# Substitutions in a minibinder against a DUF3168 protein

The target was a DUF3168 domain-containing protein from Micromonospora.

Target sequence: MMATSSIPAAIDYLVVTARALPGLPEGTVSDGFPVGVADPAFAIGIVPYDDGDTPNDVVHAQLGAQMEREYYDIPCEIAASAGGGEEAAKTARDQAFAIYDAFVTKIRADRTLGDALQSGAALVTGMRMDQTATPDEAGRGRVCSIKFVVRCENRF

Starting binder sequence: SEEAVEELERQAREQLEEAEKKAKEKGSDDEEVEVTMTNPDTGETITLVAPFIKELEETIDDFFAQLRRLLRQ

Predicted starting complex, target first:
């Protein structure tokens, strides 16, 4: 009997883990595409990137005639904002980093993702931080986003 | 590893220095700037982007402070 992919269980673990992080406002974490506006926001799974060249789907790297292992990437994005110019840049950055740090700490403490990975491990990699200044209509000024990948290996 | 973190920081600071030089030659420091580091152990890249050179330096400082904290855990 061919084994079922670990991808759904891995994504479920990441979402549950992110939602359990202390101090996050309700509605911060989305499974896939966010359905509302949140600040901060933490999207896990499918994250649309509007630059045309960036993959934003889970990539399943290997399948065999008998499925023995999988390699895949789960793209994630954290975003935070703050008003007030230059000082707001650090505020937004600190907020995004705090979420990222707490999440990475959890993953490093449980690399099998709650045994979603039967024989294998996850690591957080591919980090890109973007900081943007936005028009000052309401005093809004700075957004920090942290994009990264949870790279998973699993053997059945 | 500590050695990989030191190499990442060397790469970031070198690119910051080049960005500062370009800004001085142009007479402008208000362009978006970035650094891209490659982890020598894994080959994976890390990119930090800031809208101004002044903020890029602070971003690099904050990133490496955080990365070293994570390494010690």
């Amino acid at each position: 009997m061919m084994a079922t992919s670990s991808i759904p269980a891995a994504i479920d673990y990441l979402v549950v883990t992110a939602r359990a992080l202390p101090g996050l406002p309700e509605g911060t974490v989305s499974d896939g595409f966010p359905v509302g506006v949140a600040d901060p926001a933490f999207a896990i799974g499918i994250v649309p990137y509007d630059d045309g060249d960036t993959p934003n789907d889970v990539v399943h790297a290997q399948l065999g005639a008998q499925m023995e292992r999988e390699y895949y990437d789960i793209p994630c994005e954290i975003a935070a904002s703050a008003g007030g110019g230059e000082e707001a840049a650090k505020t937004a950055r600190d907020q995004a980093f705090a979420i990222y740090d707490a999440f990475v700490t959890k993953i490093r403490a449980d690399r099998t993702l709650g045994d979603a990975l039967q024989s294998g491990a996850a690591l957080v990699t591919g980090m890109r931080m973007d900081q943007t200044a936005t028009p000052d209509e309401a005093g809004r000024g700075r957004v920090c986003s942290i994009k990264f990948v949870v790279r998973c290996e699993n053997r059945f | 590893s500590e050695e990989a973190v030191e190499e990442l920081e060397r790469q970031a600071r070198e690119q910051l220095e080049e960005a500062e030089k370009k800004a001085k030659e142009k007479g402008s420091d208000d362009e978006e700037v970035e650094v891209t580091m490659t982890n020598p152990d894994t080959g994976e890249t890390i990119t930090l982007v800031a809208p101004f050179i002044k903020e890029l330096e602070e971003t690099i400082d904050d990133f490496f402070a955080q990365l070293r904290r994570l390494l010690r855990q």

All structures and binding effects here were computed, not measured, and would need confirming by experiment.

## The binder's second helix and neighbouring strands

Let's begin at the binder's C-terminus with L71V/Q73K, which was predicted to be beneficial. Position 71 only grazed target R108, whether as leucine or valine. Q73 had hydrogen-bonded to target T105, while the new lysine merely brushed R108. These contacts did not explain the gain. Both substitutions were carried into the template, the best design so far, on which the next variant was built.

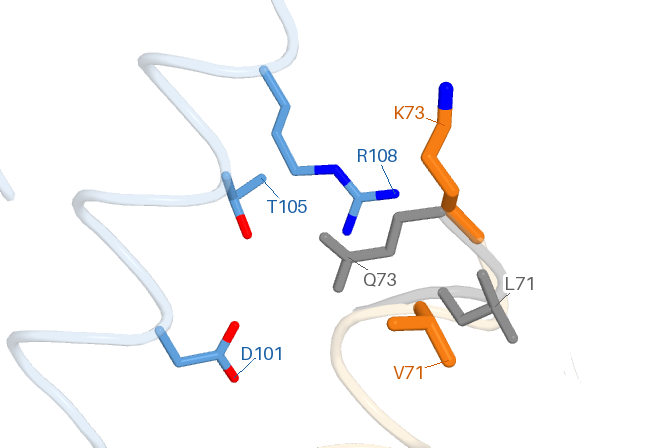
L71V/Q73K near target D101, T105 and R108, with old side chains in gray, new ones in orange and target residues in blue. Here and below, any dashes link polar atoms that lie close in one sampled model; only those that persist from model to model count as bonds in the text.

With E55R/L70V, predicted affinity fell sharply. Binder E55 had formed a salt bridge with target R142, despite lying against target E86. Binder L70 had rested on target V104, with a backbone hydrogen bond to R108. The variant could not be placed reliably on the target. Arginine may have been repelled by R142, and valine may have been too short to reach V104.

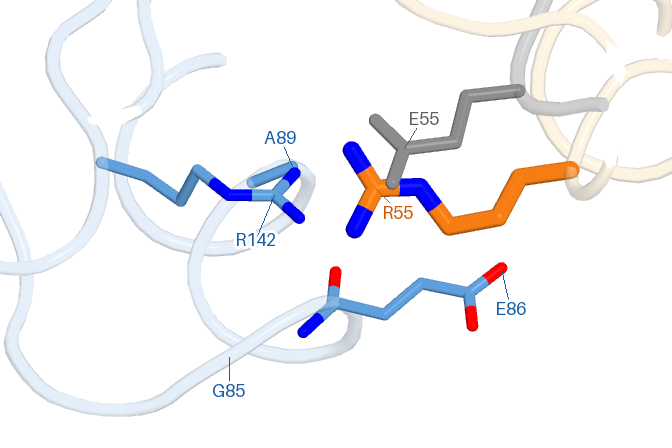
E55R overlaid on the template's pose, with target G85, E86, A89 and R142.

Next came E44Y/I46E/L70E, and the predicted effect was strongly negative. On the binder's second strand, E44 had leaned on target T125 and I46 had lightly touched target M127, while L70, on the helix, had covered target V104. No dependable binding mode emerged. Notice that I46E and L70E both put charge in place of hydrocarbon, which is usually costly beside nonpolar partners.

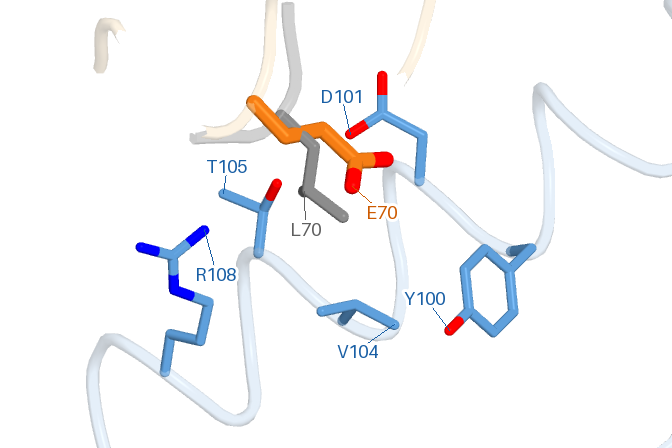
L70E overlaid on the template's pose, with target Y100, D101, V104, T105 and R108.

E34K/F63L/L70V was expected to hurt badly, and its position on the target was uncertain. E34, on the binder's first strand, had paired with target R128, so lysine probably turned attraction into repulsion. Binder F63 had nestled against target F97 and M127. Shrinking both it and L70 may have loosened the helix's hydrophobic face, although the substitutions could not be judged separately.

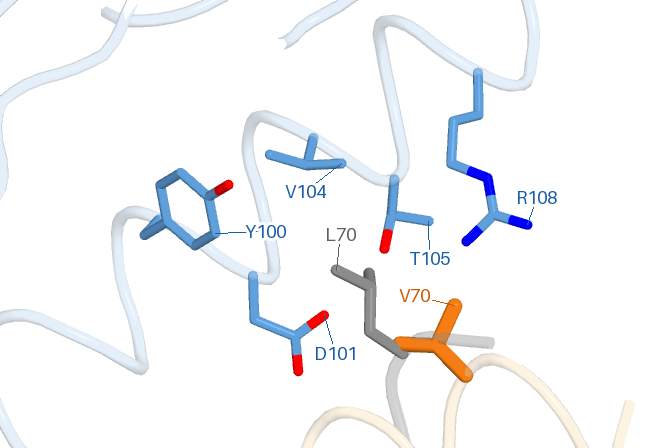
L70V superimposed on the template's pose, among target Y100, D101, V104, T105 and R108.

For E34T/E58S/Q66L, predicted affinity was far lower. In the template, binder E34 and E58 had made salt bridges with target R128 and R93, respectively, and binder Q66 had lain against target F97. There was no trustworthy complex to inspect. Leucine could in principle suit an aromatic neighbour, but neither threonine nor serine could supply the charge that had matched those arginines.

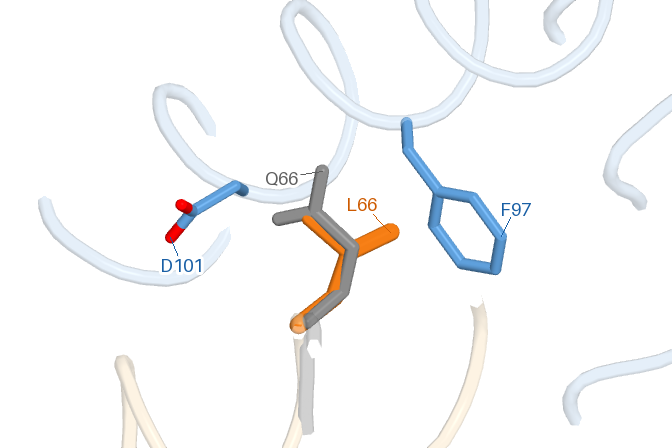
Q66L placed in the template's pose, beside target F97 and D101.

## The strands and the middle of the helix

The single substitution T45L, on the binder's second strand, was predicted to be deleterious. Threonine and leucine both made only glancing contact with target G126 and M127, so the contacts gave no reason. One possibility is that threonine, being beta-branched, held the strand's extended shape better.

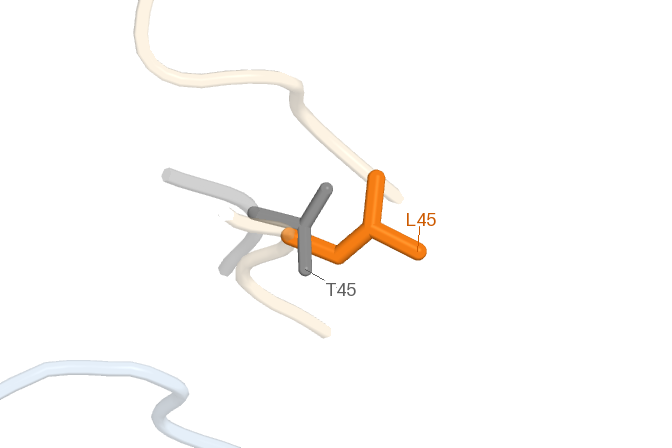
T45L, with no target residue near enough to be drawn.

Predicted affinity dropped steeply with E34Q/Q66E, and no convincing complex was found. Both substitutions changed charge while nearly preserving shape. Binder position 34 lost the charge that had paired with target R128, and position 66 gained one where it had touched target F97, not far from the acidic D101. The result suggested that the location of a charge mattered, since the net charge was unchanged.

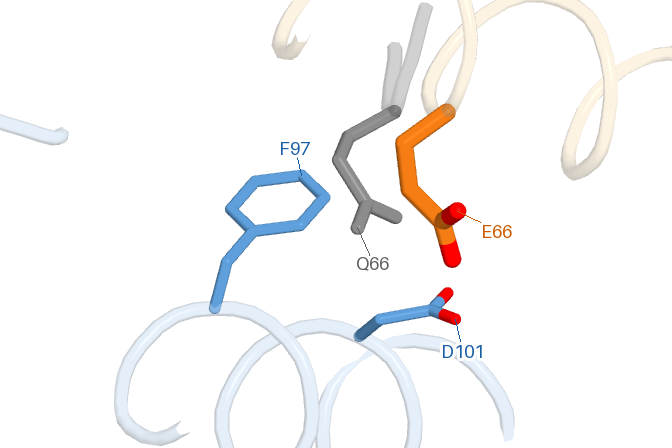
Q66E beside target F97 and D101.

E34H/E58Q/R69N had a negative predicted effect. Binder H34 made no lasting contact where glutamate had bridged to target R128, and Q58 only skimmed target R93, its former salt-bridge partner. Binder position 69 had no stable partner before or after. Loss of the charge pairs was therefore the likeliest explanation.

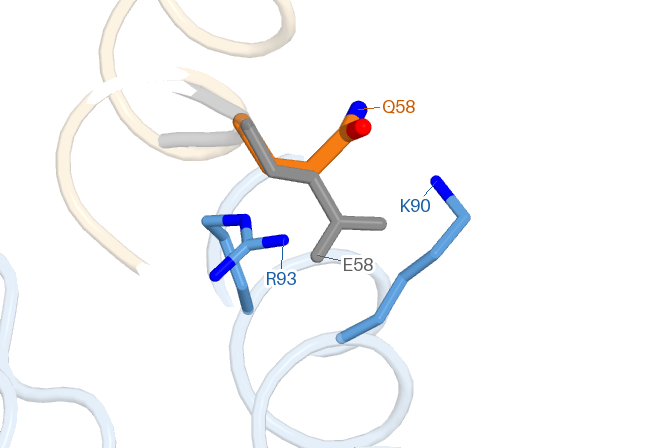
E58Q beside target K90 and R93.

T59Y/V71Q was predicted to be highly deleterious. The binder's small T59 had hydrogen-bonded to target Q131, whereas V71 had scarcely reached target R108. The variant's placement was unresolved, so we can only infer that a tyrosine ring was too bulky for the spot where the helix met the target's strand.

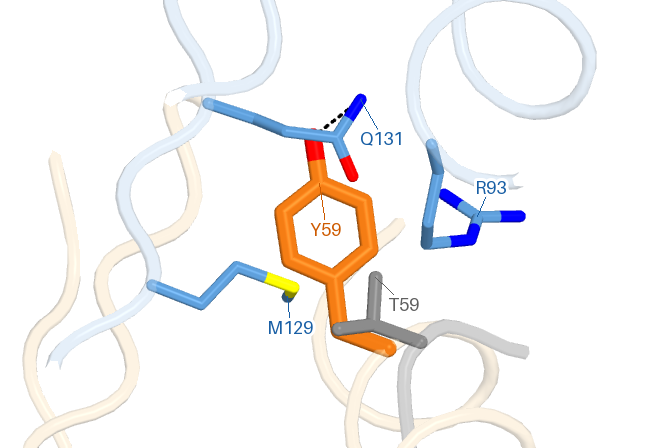
T59Y among target R93, M129 and Q131.

With E34R/V49L/T59L, predicted affinity was much lower, and the binding mode was undefined. Binder V49 had paired its backbone with target M129 and Q131 while resting against D130, and leucine favors a strand less than valine does. L59 lacked the hydroxyl that had bonded to Q131, and R34 would have faced the like charge of target R128. Any of these could have contributed.

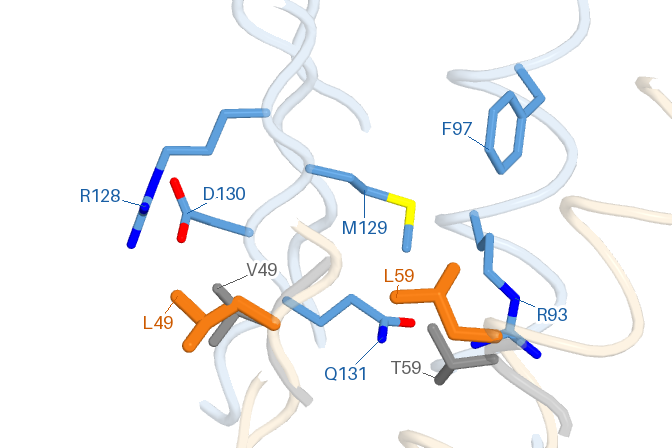
V49L/T59L overlaid on the template's pose, with target R93, F97 and R128 through Q131.

## The first helix and the pairing strand

A4V, in the binder's first helix, was expected to hurt. Neither alanine nor valine had a persistent contact with the target, so the interface offered no explanation. Valine's weaker preference for helices might have played a part.

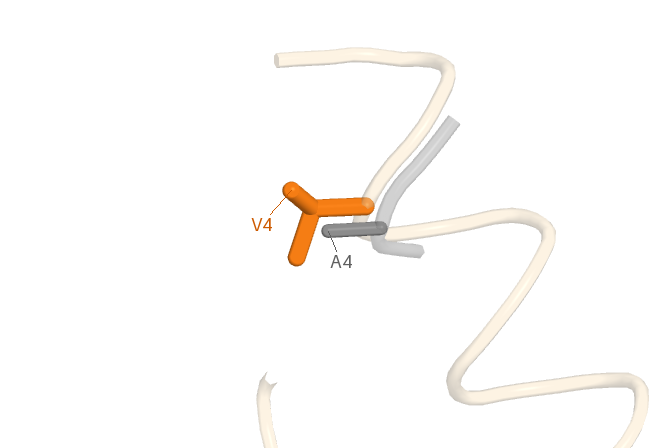
A4V, with no target residue close enough to show.

The predicted effect of L48A/A50V was severely negative. Binder L48 had sat against target M129, and A50 had just reached target Q131. With no reliable structure for the variant, the cause remained an inference: alanine may have left a hollow beside M129, and valine may have crowded the end of the paired strand.

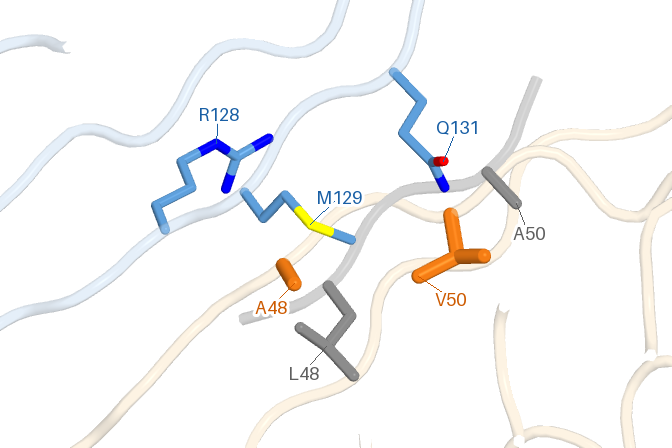
L48A/A50V superimposed on the template's pose, with target R128, M129 and Q131.

V49Y/E55W/R69K lowered predicted affinity greatly and left the binder without a well-defined position. V49 had paired with the target's strand and touched D130, where tyrosine might not have fitted. Tryptophan could not preserve the salt bridge from binder E55 to target R142. R69K kept its charge at a site with no regular target contact, making it the least likely cause.

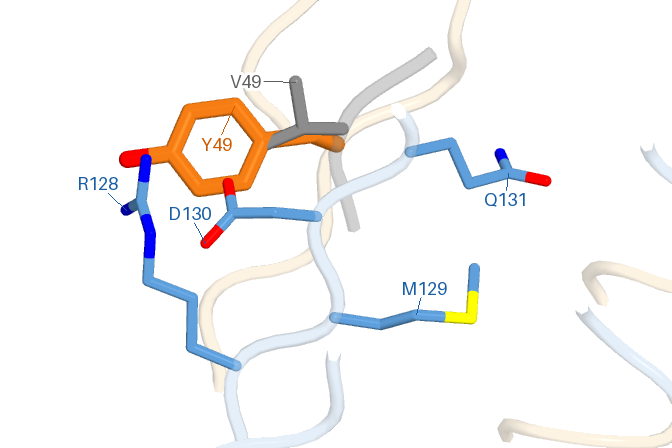
V49Y placed in the template's pose, along target R128, M129, D130 and Q131.

## The C-terminal turns of the second helix

Predicted affinity fell with Q66A/L70T. Binder A66 still met target F97, as glutamine had. T70, however, lost leucine's packing against target V104 and the backbone hydrogen bond to R108, and only grazed D101. A new backbone bond between binder T45 and target M127 apparently did not compensate. The contacts pointed to position 70, though this variant did not isolate it.

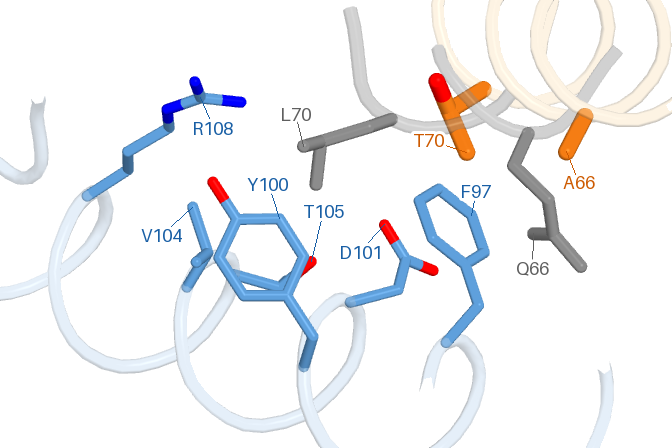
Q66A/L70T with target F97, Y100, D101, V104, T105 and R108.

Now consider A65P, for which predicted affinity rose sharply. Neither alanine nor proline made a lasting target contact. Elsewhere, binder T59 gained packing against target R93, and binder F52 lost its contact with target A133. Proline normally disrupts a helix because it cannot donate a backbone hydrogen bond, but here it may have adjusted how the helix lay on the target. A65P joined the template.

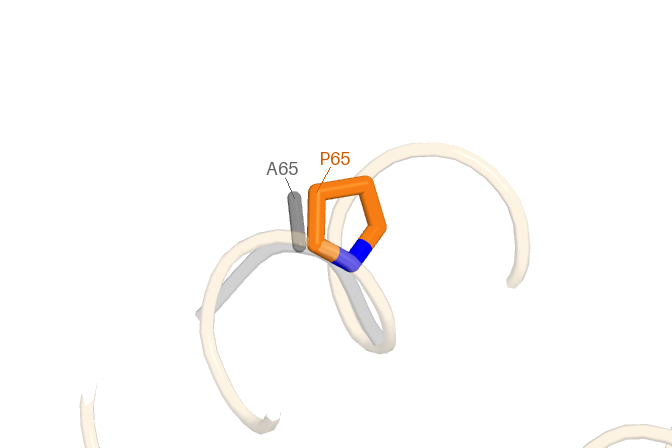
A65P, with no target residue within drawing distance.

On that template, A4V/L56M/V71L had a positive predicted effect. Binder positions 4 and 56 had no sustained target contact before or after. Restoring L71 traded a backbone hydrogen bond to target R108 for a light touch, so the contacts did not account for the gain. Recall that A4V alone had been predicted to hurt: its companions may have outweighed it, or its effect may have changed with the template. All three substitutions were kept.

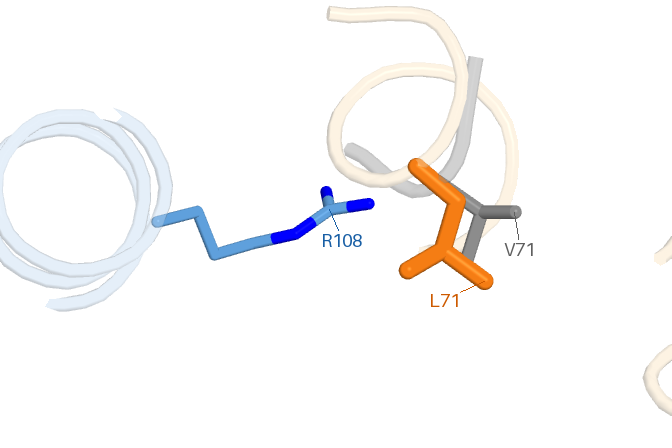
V71L beside target R108.

T45L/L70T was predicted to be strongly deleterious. Binder position 45 still only skimmed target G126 and M127. L70 had by now settled against target Y100, D101 and V104, and threonine exchanged that packing for a hydrogen bond to D101 and a backbone bond to R108. Binder E44 also gained a bond to the backbone of target G126. Polar contacts seemed a poor replacement for leucine's bulk, although T45L had also lowered predicted affinity by itself.

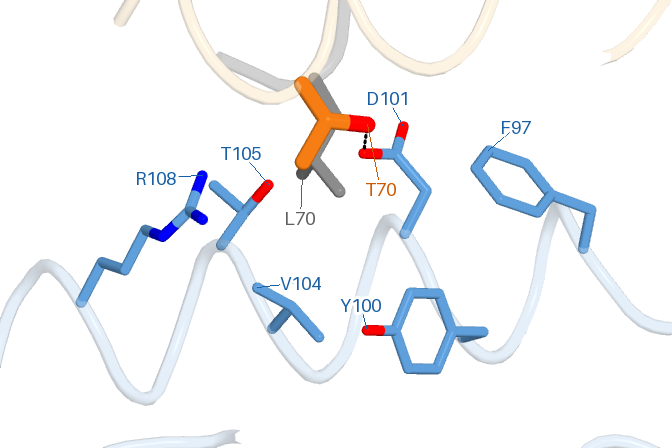
L70T among target F97, Y100, D101, V104, T105 and R108.

## The interface as a whole

The best design overall carried A4V/L56M/A65P/Q73K, with position 71 back at its original leucine. Its complex was modelled with confidence, and its predicted affinity was far higher than that of the starting binder.

Final binder sequence: SEEVVEELERQAREQLEEAEKKAKEKGSDDEEVEVTMTNPDTGETITLVAPFIKEMEETIDDFFPQLRRLLRK

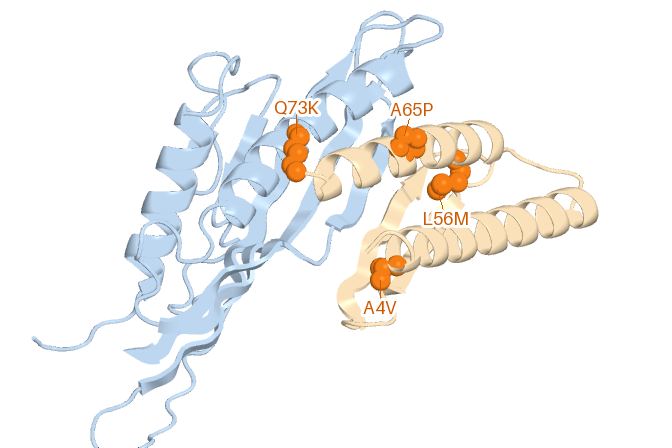
The whole final complex, with the target in pale blue, the binder in pale orange and side chains that differ from the start as orange spheres.

So what did this target want? The predictions favored a binder strand whose T47 and V49 paired, backbone to backbone, with target M127, M129 and Q131, while L48 covered M129. On the helix, they favored large hydrophobic side chains: F63 against target F97 and M127, and L70 against Y100, D101 and V104. A small polar T59 suited target Q131, and a neutral Q66 lay on target F97 while hydrogen-bonding to D94.

Around that core, the favored design matched charges, with binder E34 at target R128, binder D62 at target K90 and R93, and binder K73 at target D101. Proline at binder position 65 gave the only predicted gain traceable to a single substitution, apparently by an indirect route.

The predictions disfavored variants that shortened or charged the hydrophobic positions, enlarged V49 or T59, or removed acids facing the target's arginines. Those lessons came from combined substitutions, so they were less certain for any one position. Overall, the predictions favored keeping the paired strand, the hydrophobic face and the charge pairs intact, and making changes around them.